Interviewer: The target is NADH dehydrogenase [ubiquinone] 1 alpha subcomplex subunit 2, from Protostomia.

Target sequence: MAANAAKALRFGPRLKELRIHLCQKTPASQGVREFIETHYVPVKQSNPNFPILIRECSDIQPRVWARYEFGQESSSSLSNLSKDEVMKVVTQMATA

Starting nanobody, numbered sequentially: EVQLVESGGGLVQAGGSLRLSCVASGIISESTVLAWYRQPPGNERDWVATIYEDDTIYADSVKGRFTVSRDNAKNTLYLQMNSLEPEDTATYYCWDGFDNIWGQGTLVTVSS

Co-folded model of the target and the binder:
Amino acid sequence: MAANAAKALRFGPRLKELRIHLCQKTPASQGVREFIETHYVPVKQSNPNFPILIRECSDIQPRVWARYEFGQESSSSLSNLSKDEVMKVVTQMATA
Amino acid sequence: EVQLVESGGGLVQAGGSLRLSCVASGIISESTVLAWYRQPPGNERDWVATIYEDDTIYADSVKGRFTVSRDNAKNTLYLQMNSLEPEDTATYYCWDGFDNIWGQGTLVTVSS
Repeated sequence: MAANAAKALRFGPRLKELRIHLCQKTPASQGVREFIETHYVPVKQSNPNFPILIRECSDIQPRVWARYEFGQESSSSLSNLSKDEVMKVVTQMATA
Repeated sequence: EVQLVESGGGLVQAGGSLRLSCVASGIISESTVLAWYRQPPGNERDWVATIYEDDTIYADSVKGRFTVSRDNAKNTLYLQMNSLEPEDTATYYCWDGFDNIWGQGTLVTVSS
């Protein structure tokens, strides 16, 4: 049911770019793949002008990178997180 | 359409405490992303804390001193600020990430 699709995250005022790296097949990236399948389109529709870069590579550990104003950057591991845990990490990064 | 109104700001001495409130005119829920930001005089708006579902997340500069909470029955977001420092002086804003709505802000001044 799509009743909650309208609750997509809006990015905070400091965020300039979000990058997500994952592997297309490994268990460590399963939660990230599910996050993308479920949430990418609603999040992009809520943030149409923000770059969200999704990169798939063989045998990498999944990770999210954020670039903020004034050249500040941060990253966090997404390895072995569930879809919901990935959403929480992305929310923390996007609102900082 | 949700409207947000902050209150509770004021003048306090270093080491003191304040509790800020943000009352929403509409319904908020566990699915709503709510956050506190602050803008020090003459500076850019900085992130303070976010609450999403039951998880709370804090900027390093306030961790251990500030606590965010939510009362969904009252449509209110709170920020408990303890051990205040002069560097905490700022206008504090609440933000609803679902609708991208900001309150008007409440000024907190911490004197040394």

Designer: All structures and outcomes here are computed predictions, and none has been checked by experiment.

Interviewer: The first step is D55N/G97H, in the binder's CDR2 and CDR3 loops. What happens?

Designer: The starting design has no reliable placement on the target, so the old contacts are unknown. The variant scores below it and is also unplaced, leaving the cause open. The start remains the reference, our best design so far.

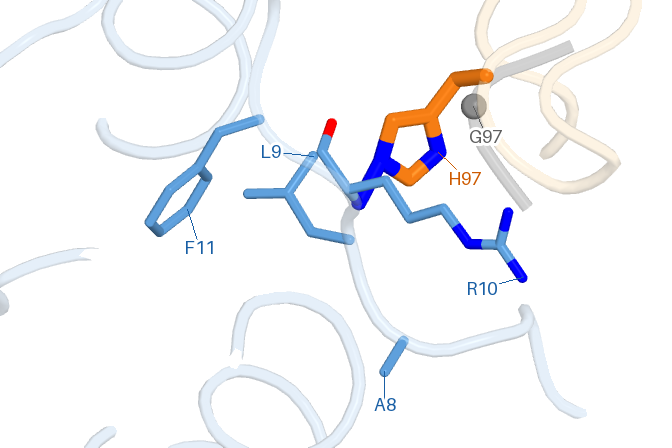
G97H near target A8 to F11, with old side chains gray, new ones orange and target residues blue. Here and below, any dashes link polar atoms that lie close in one sampled model; only those that persist from model to model count as bonds in the text.

Interviewer: And S31K/I57L/F98A, with a replacement in each CDR?

Designer: From that same uncertain start, it is less likely to bind, by the model. No dependable contacts emerge to explain why, and it is dropped.

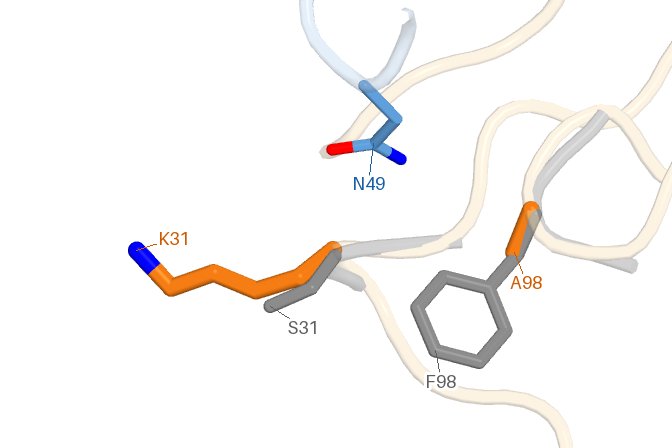
F98A and S31K with target N49, the old binder overlaid on the new pose.

Interviewer: What about I57L/F98E, which puts an acid in CDR3?

Designer: It too is inferior by the score, with no trustworthy pose before or after. The start stays.

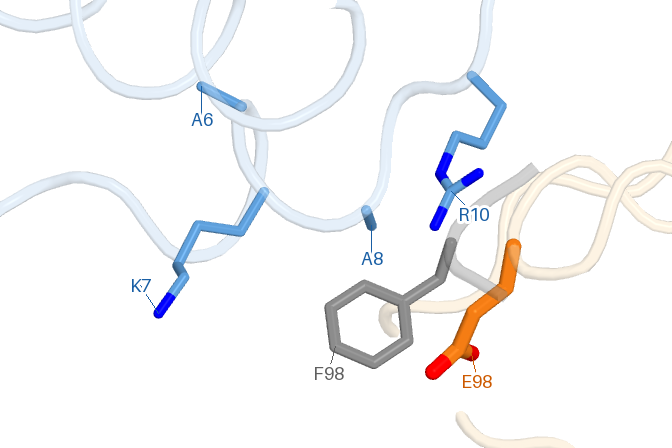
F98E beside target A6, K7, A8 and R10.

Interviewer: Next is S31T/D54G, in CDR1 and CDR2.

Designer: Neither old residue has a known contact. The variant scores above the start, settles into a credible pose and becomes the reference. Neither new residue touches the target consistently, so the effect may be indirect, perhaps through glycine letting CDR2 bend differently.

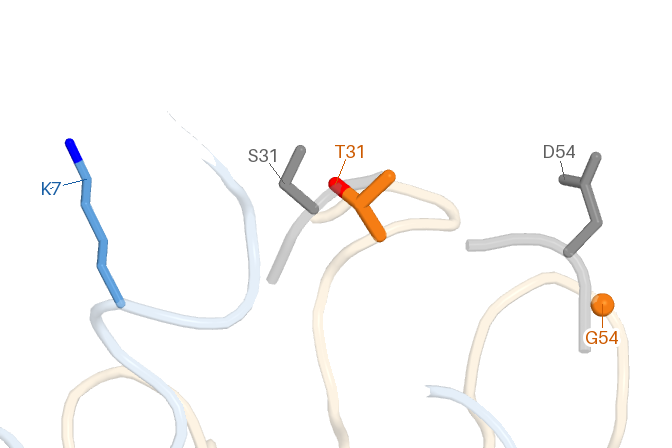
S31T and D54G with target K7.

Interviewer: How does V33I/F98Y fare?

Designer: Binder V33, in CDR1, rests against target L9 and T91, and F98 against A8 and L9. The variant is predicted to bind far more weakly and loses its pose, so it is discarded. Isoleucine may crowd a tight spot, though tyrosine's added hydroxyl could also be responsible.

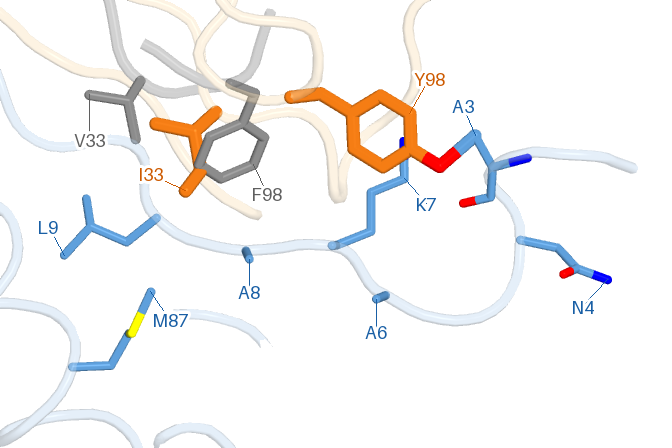
F98Y and V33I among target A3, N4, A6 to L9 and M87.

Interviewer: And I57F/F98W?

Designer: Binder I57 touches target Q92, while F98 still lies on A8 and L9. This pair is superior by the score and is kept. F57 reaches target K88 as well as Q92, W98 lies against K7 and A8, and binder T50 gains contact with target T95. The broader rings plausibly cover more surface, though their contributions cannot be separated.

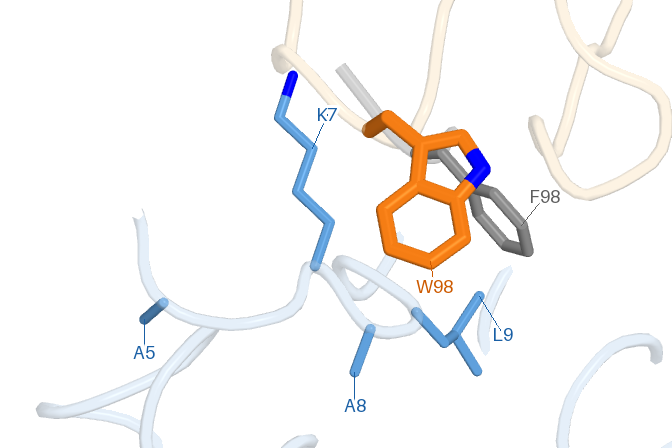
F98W beside target A5, K7, A8 and L9.

Interviewer: Then comes E53M/W98D.

Designer: Binder E53, in CDR2, has no persistent partner, and W98 has those contacts with K7 and A8. By the model, the variant is more likely to bind, making it the reference. M53 finds no regular partner either, but D98 makes a backbone hydrogen bond with target R10.

Elsewhere, binder Y37 meets target R14, W47 meets Q92, and Y52 trades M87 for L9, while binder D99 loses its salt bridge to K7. The nanobody appears to reseat itself, bringing more framework into play.

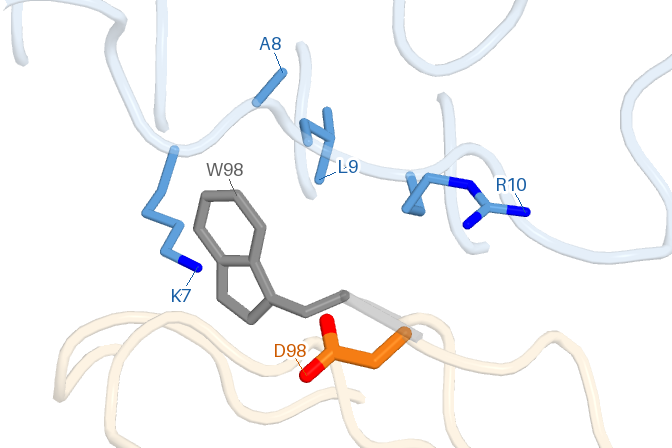
W98D near target K7, A8, L9 and R10.

Interviewer: What does T50S/W95D do?

Designer: Binder T50, in CDR2, touches and hydrogen-bonds to target T95. Binder W95, in CDR3, covers the target loop at F11, G12 and P13. The variant scores far below the reference and is set aside, with no reliable pose. Serine keeps a hydroxyl, so I suspect mainly the exchange of a broad ring for a small charged group.

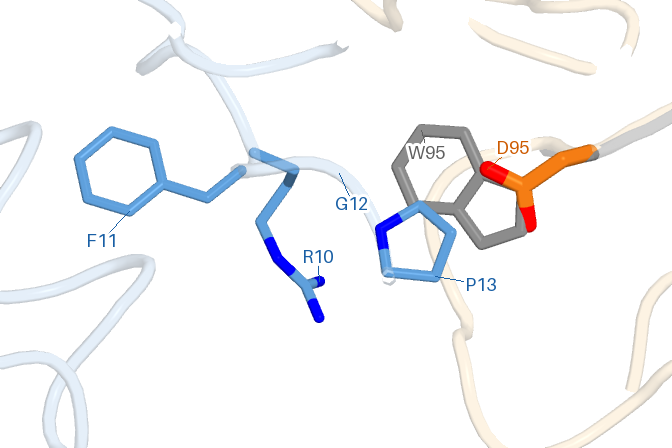
W95D at target R10 to P13, with the variant overlaid on the earlier pose.

Interviewer: And V33T/Y52F/D98E?

Designer: Binder V33 contacts target L9, Y52 in CDR2 contacts L9 and T91, and D98 has its backbone bond with R10. The trio is predicted to bind more tightly and is carried forward.

T33, about valine's size but with a hydroxyl, hydrogen-bonds to the target's R10 backbone. F52 adds target A5 and A8, nonpolar neighbors that should suit a ring without a hydroxyl. E98 keeps the backbone bond, and binder W95 now touches R10 too. No single replacement can take the credit.

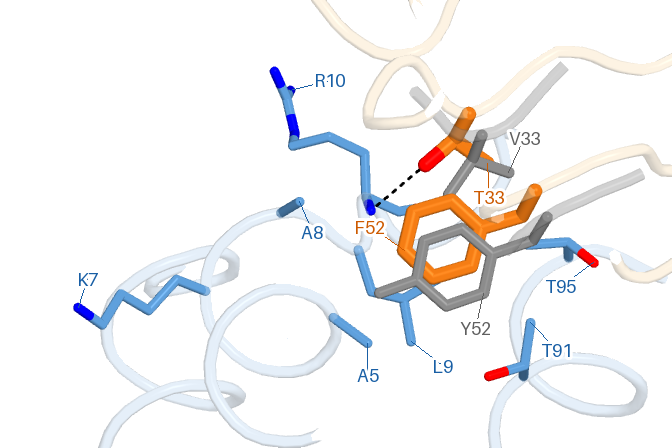
Y52F and V33T among target A5, K7 to R10, T91 and T95.

Interviewer: What about F52W/F57K?

Designer: Binder F52 sits among target A5, A8, L9 and T91, and F57 lies along K88, T91 and Q92. The result is far inferior by the score, cannot be placed with confidence and is not kept. Tryptophan may be too large, and lysine removes a ring while putting positive charge near target K88.

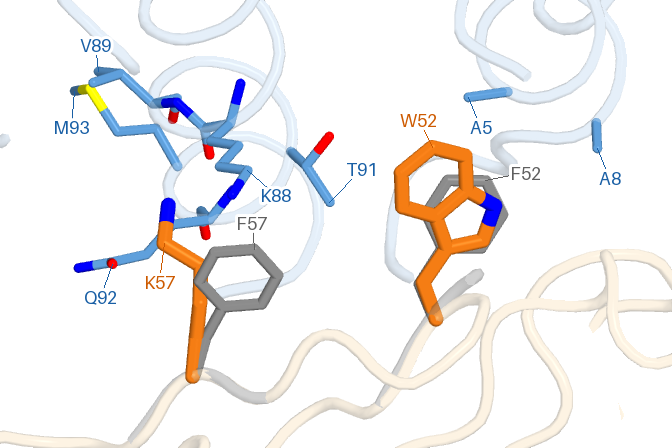
F52W and F57K near target A5, A8, K88, T91 and Q92, overlaid on the earlier pose.

Interviewer: Next, T33W/T50Q.

Designer: These threonines hydrogen-bond to the target's R10 backbone and T95, respectively. Replacing them leaves the design much less likely to bind, by the model, so the reference stands. The pose becomes uncertain, perhaps because larger side chains cannot fit where short ones reach their partners.

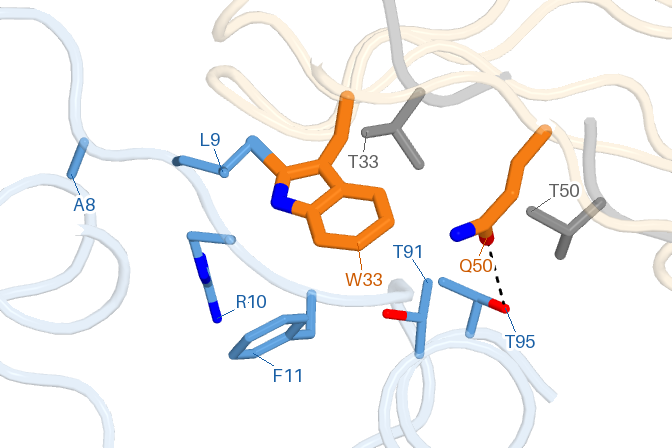
T33W and T50Q near target A8 to F11, T91 and T95.

Interviewer: And T50Y/W95L?

Designer: Binder T50 holds target T95, and binder W95 spans R10 to P13. This variant falls far below the reference in score and is dropped, lacking a dependable pose. Tyrosine could crowd the target helix, while leucine, though hydrophobic, lacks tryptophan's flat expanse.

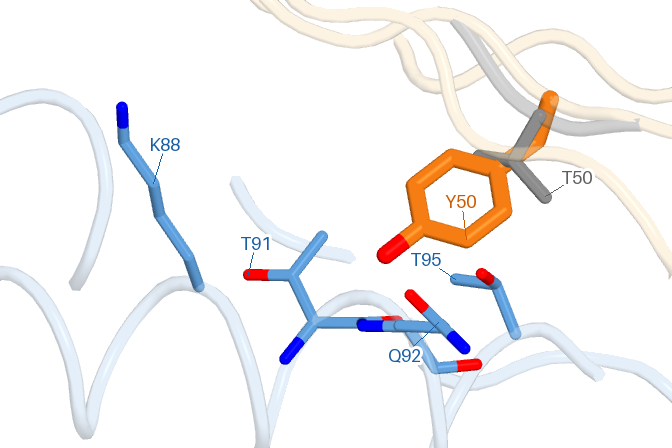
T50Y beside target K88, T91, Q92 and T95, overlaid on the earlier pose.

Interviewer: How about T33E/T50Q?

Designer: The same threonine bonds to target R10 and T95 are at stake. Predicted binding is far weaker, no convincing pose remains, and the reference is unchanged. Both new residues can hydrogen-bond, so length may matter as much as polarity. Since both steps with T50Q also alter position 33, the blame stays unresolved.

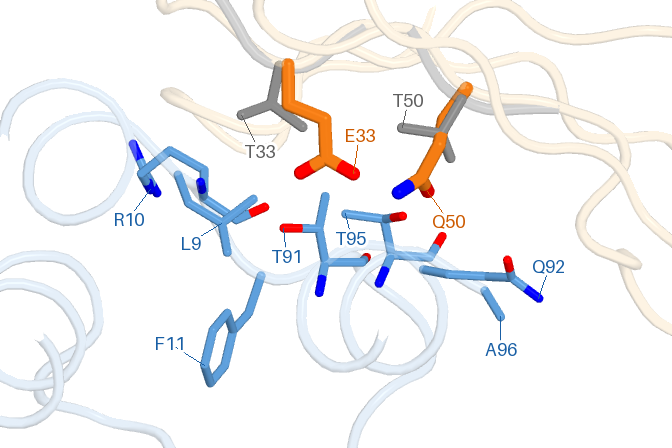
T33E and T50Q near target L9 to F11, T91, Q92, T95 and A96.

Interviewer: What happens with T33N/G97S?

Designer: Binder T33 and the backbone at G97 both hydrogen-bond with target R10. The variant scores below the reference and is not adopted. N33 preserves its bond, but S97 only rests against R10. Binder W95 loses target R10 and F11, and binder D55 loses its packing against K88. A side chain at 97 may disturb CDR3's close approach, although asparagine could contribute.

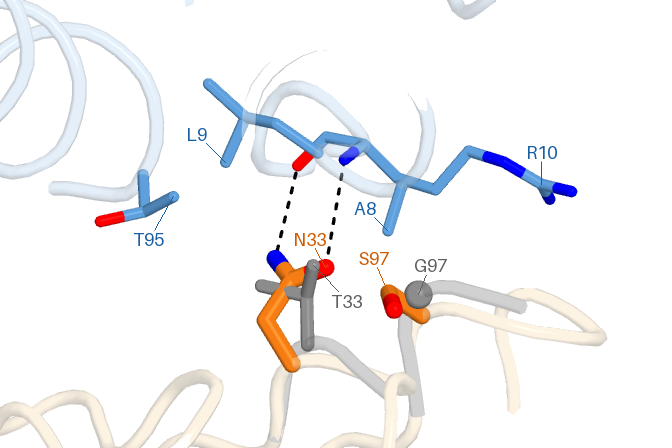
T33N and G97S with target A8, L9, R10 and T95.

Interviewer: And F57I/N100H?

Designer: Binder F57 spans target K88, T91 and Q92, while N100, in CDR3, just grazes P13. By the score this is far inferior, and the reference holds. I57 retains only Q92. H100 touches target R10, but binder W95 loses that contact, and D55 again stops packing against K88. The ring at 57 probably covers the helix better, though histidine may also disrupt CDR3.

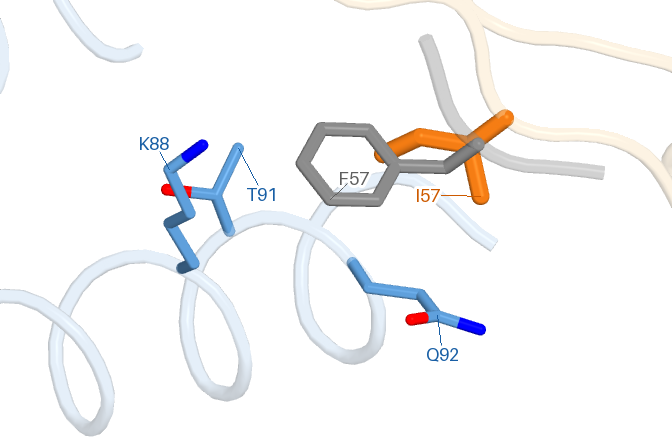
F57I beside target K88, T91 and Q92.

Interviewer: What does M53I/W95S give?

Designer: In the reference, binder M53 touches target A5, and binder W95 covers R10 to P13. The variant is predicted to bind much more weakly and is discarded, its placement unclear. Serine cannot cover that loop, which fits the other W95 replacements, though each comes with a second change.

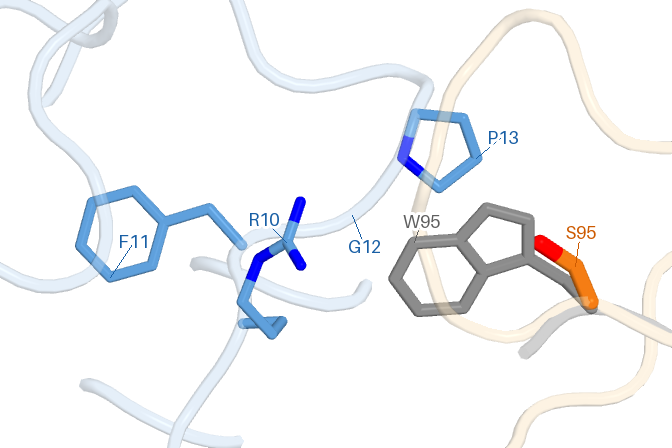
W95S at target R10 to P13, overlaid on the earlier pose.

Interviewer: Which design is best overall?

Designer: The one from step nine, carrying S31T/V33T/Y52F/E53M/D54G/I57F/F98E. It scores far above the start and has a confidently modelled interface.

Its sequence: EVQLVESGGGLVQAGGSLRLSCVASGIISETTTLAWYRQPPGNERDWVATIFMGDTFYADSVKGRFTVSRDNAKNTLYLQMNSLEPEDTATYYCWDGEDNIWGQGTLVTVSS

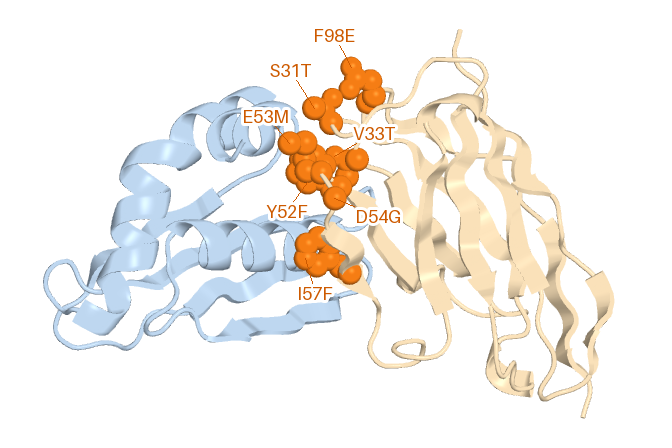
The final complex, with the target pale blue, the binder pale orange and side chains changed from the start as orange spheres.

Interviewer: So what does this target want from a binder?

Designer: The predictions favor gripping its N-terminal region and C-terminal helix together. Aromatic binder residues supply much of the packing: W95 over the R10 to P13 loop, F52 between L9 and T91, and F57 along K88 to Q92. Short threonines at 33 and 50 hydrogen-bond to the target's R10 backbone and T95.

Binder G97 and E98 add backbone bonds with R10. An acid at 98 appears to depend on context, since it also features in an early step that scores lower. Binder D55 forms a salt bridge with target K88, and framework Y37 and W47 extend the contact to target R14 and Q92.

The predictions argue against enlarging binder positions 33, 50 or 52, giving 97 a side chain, or removing the rings at 57 and 95. Because every step combines replacements, these preferences remain inferences.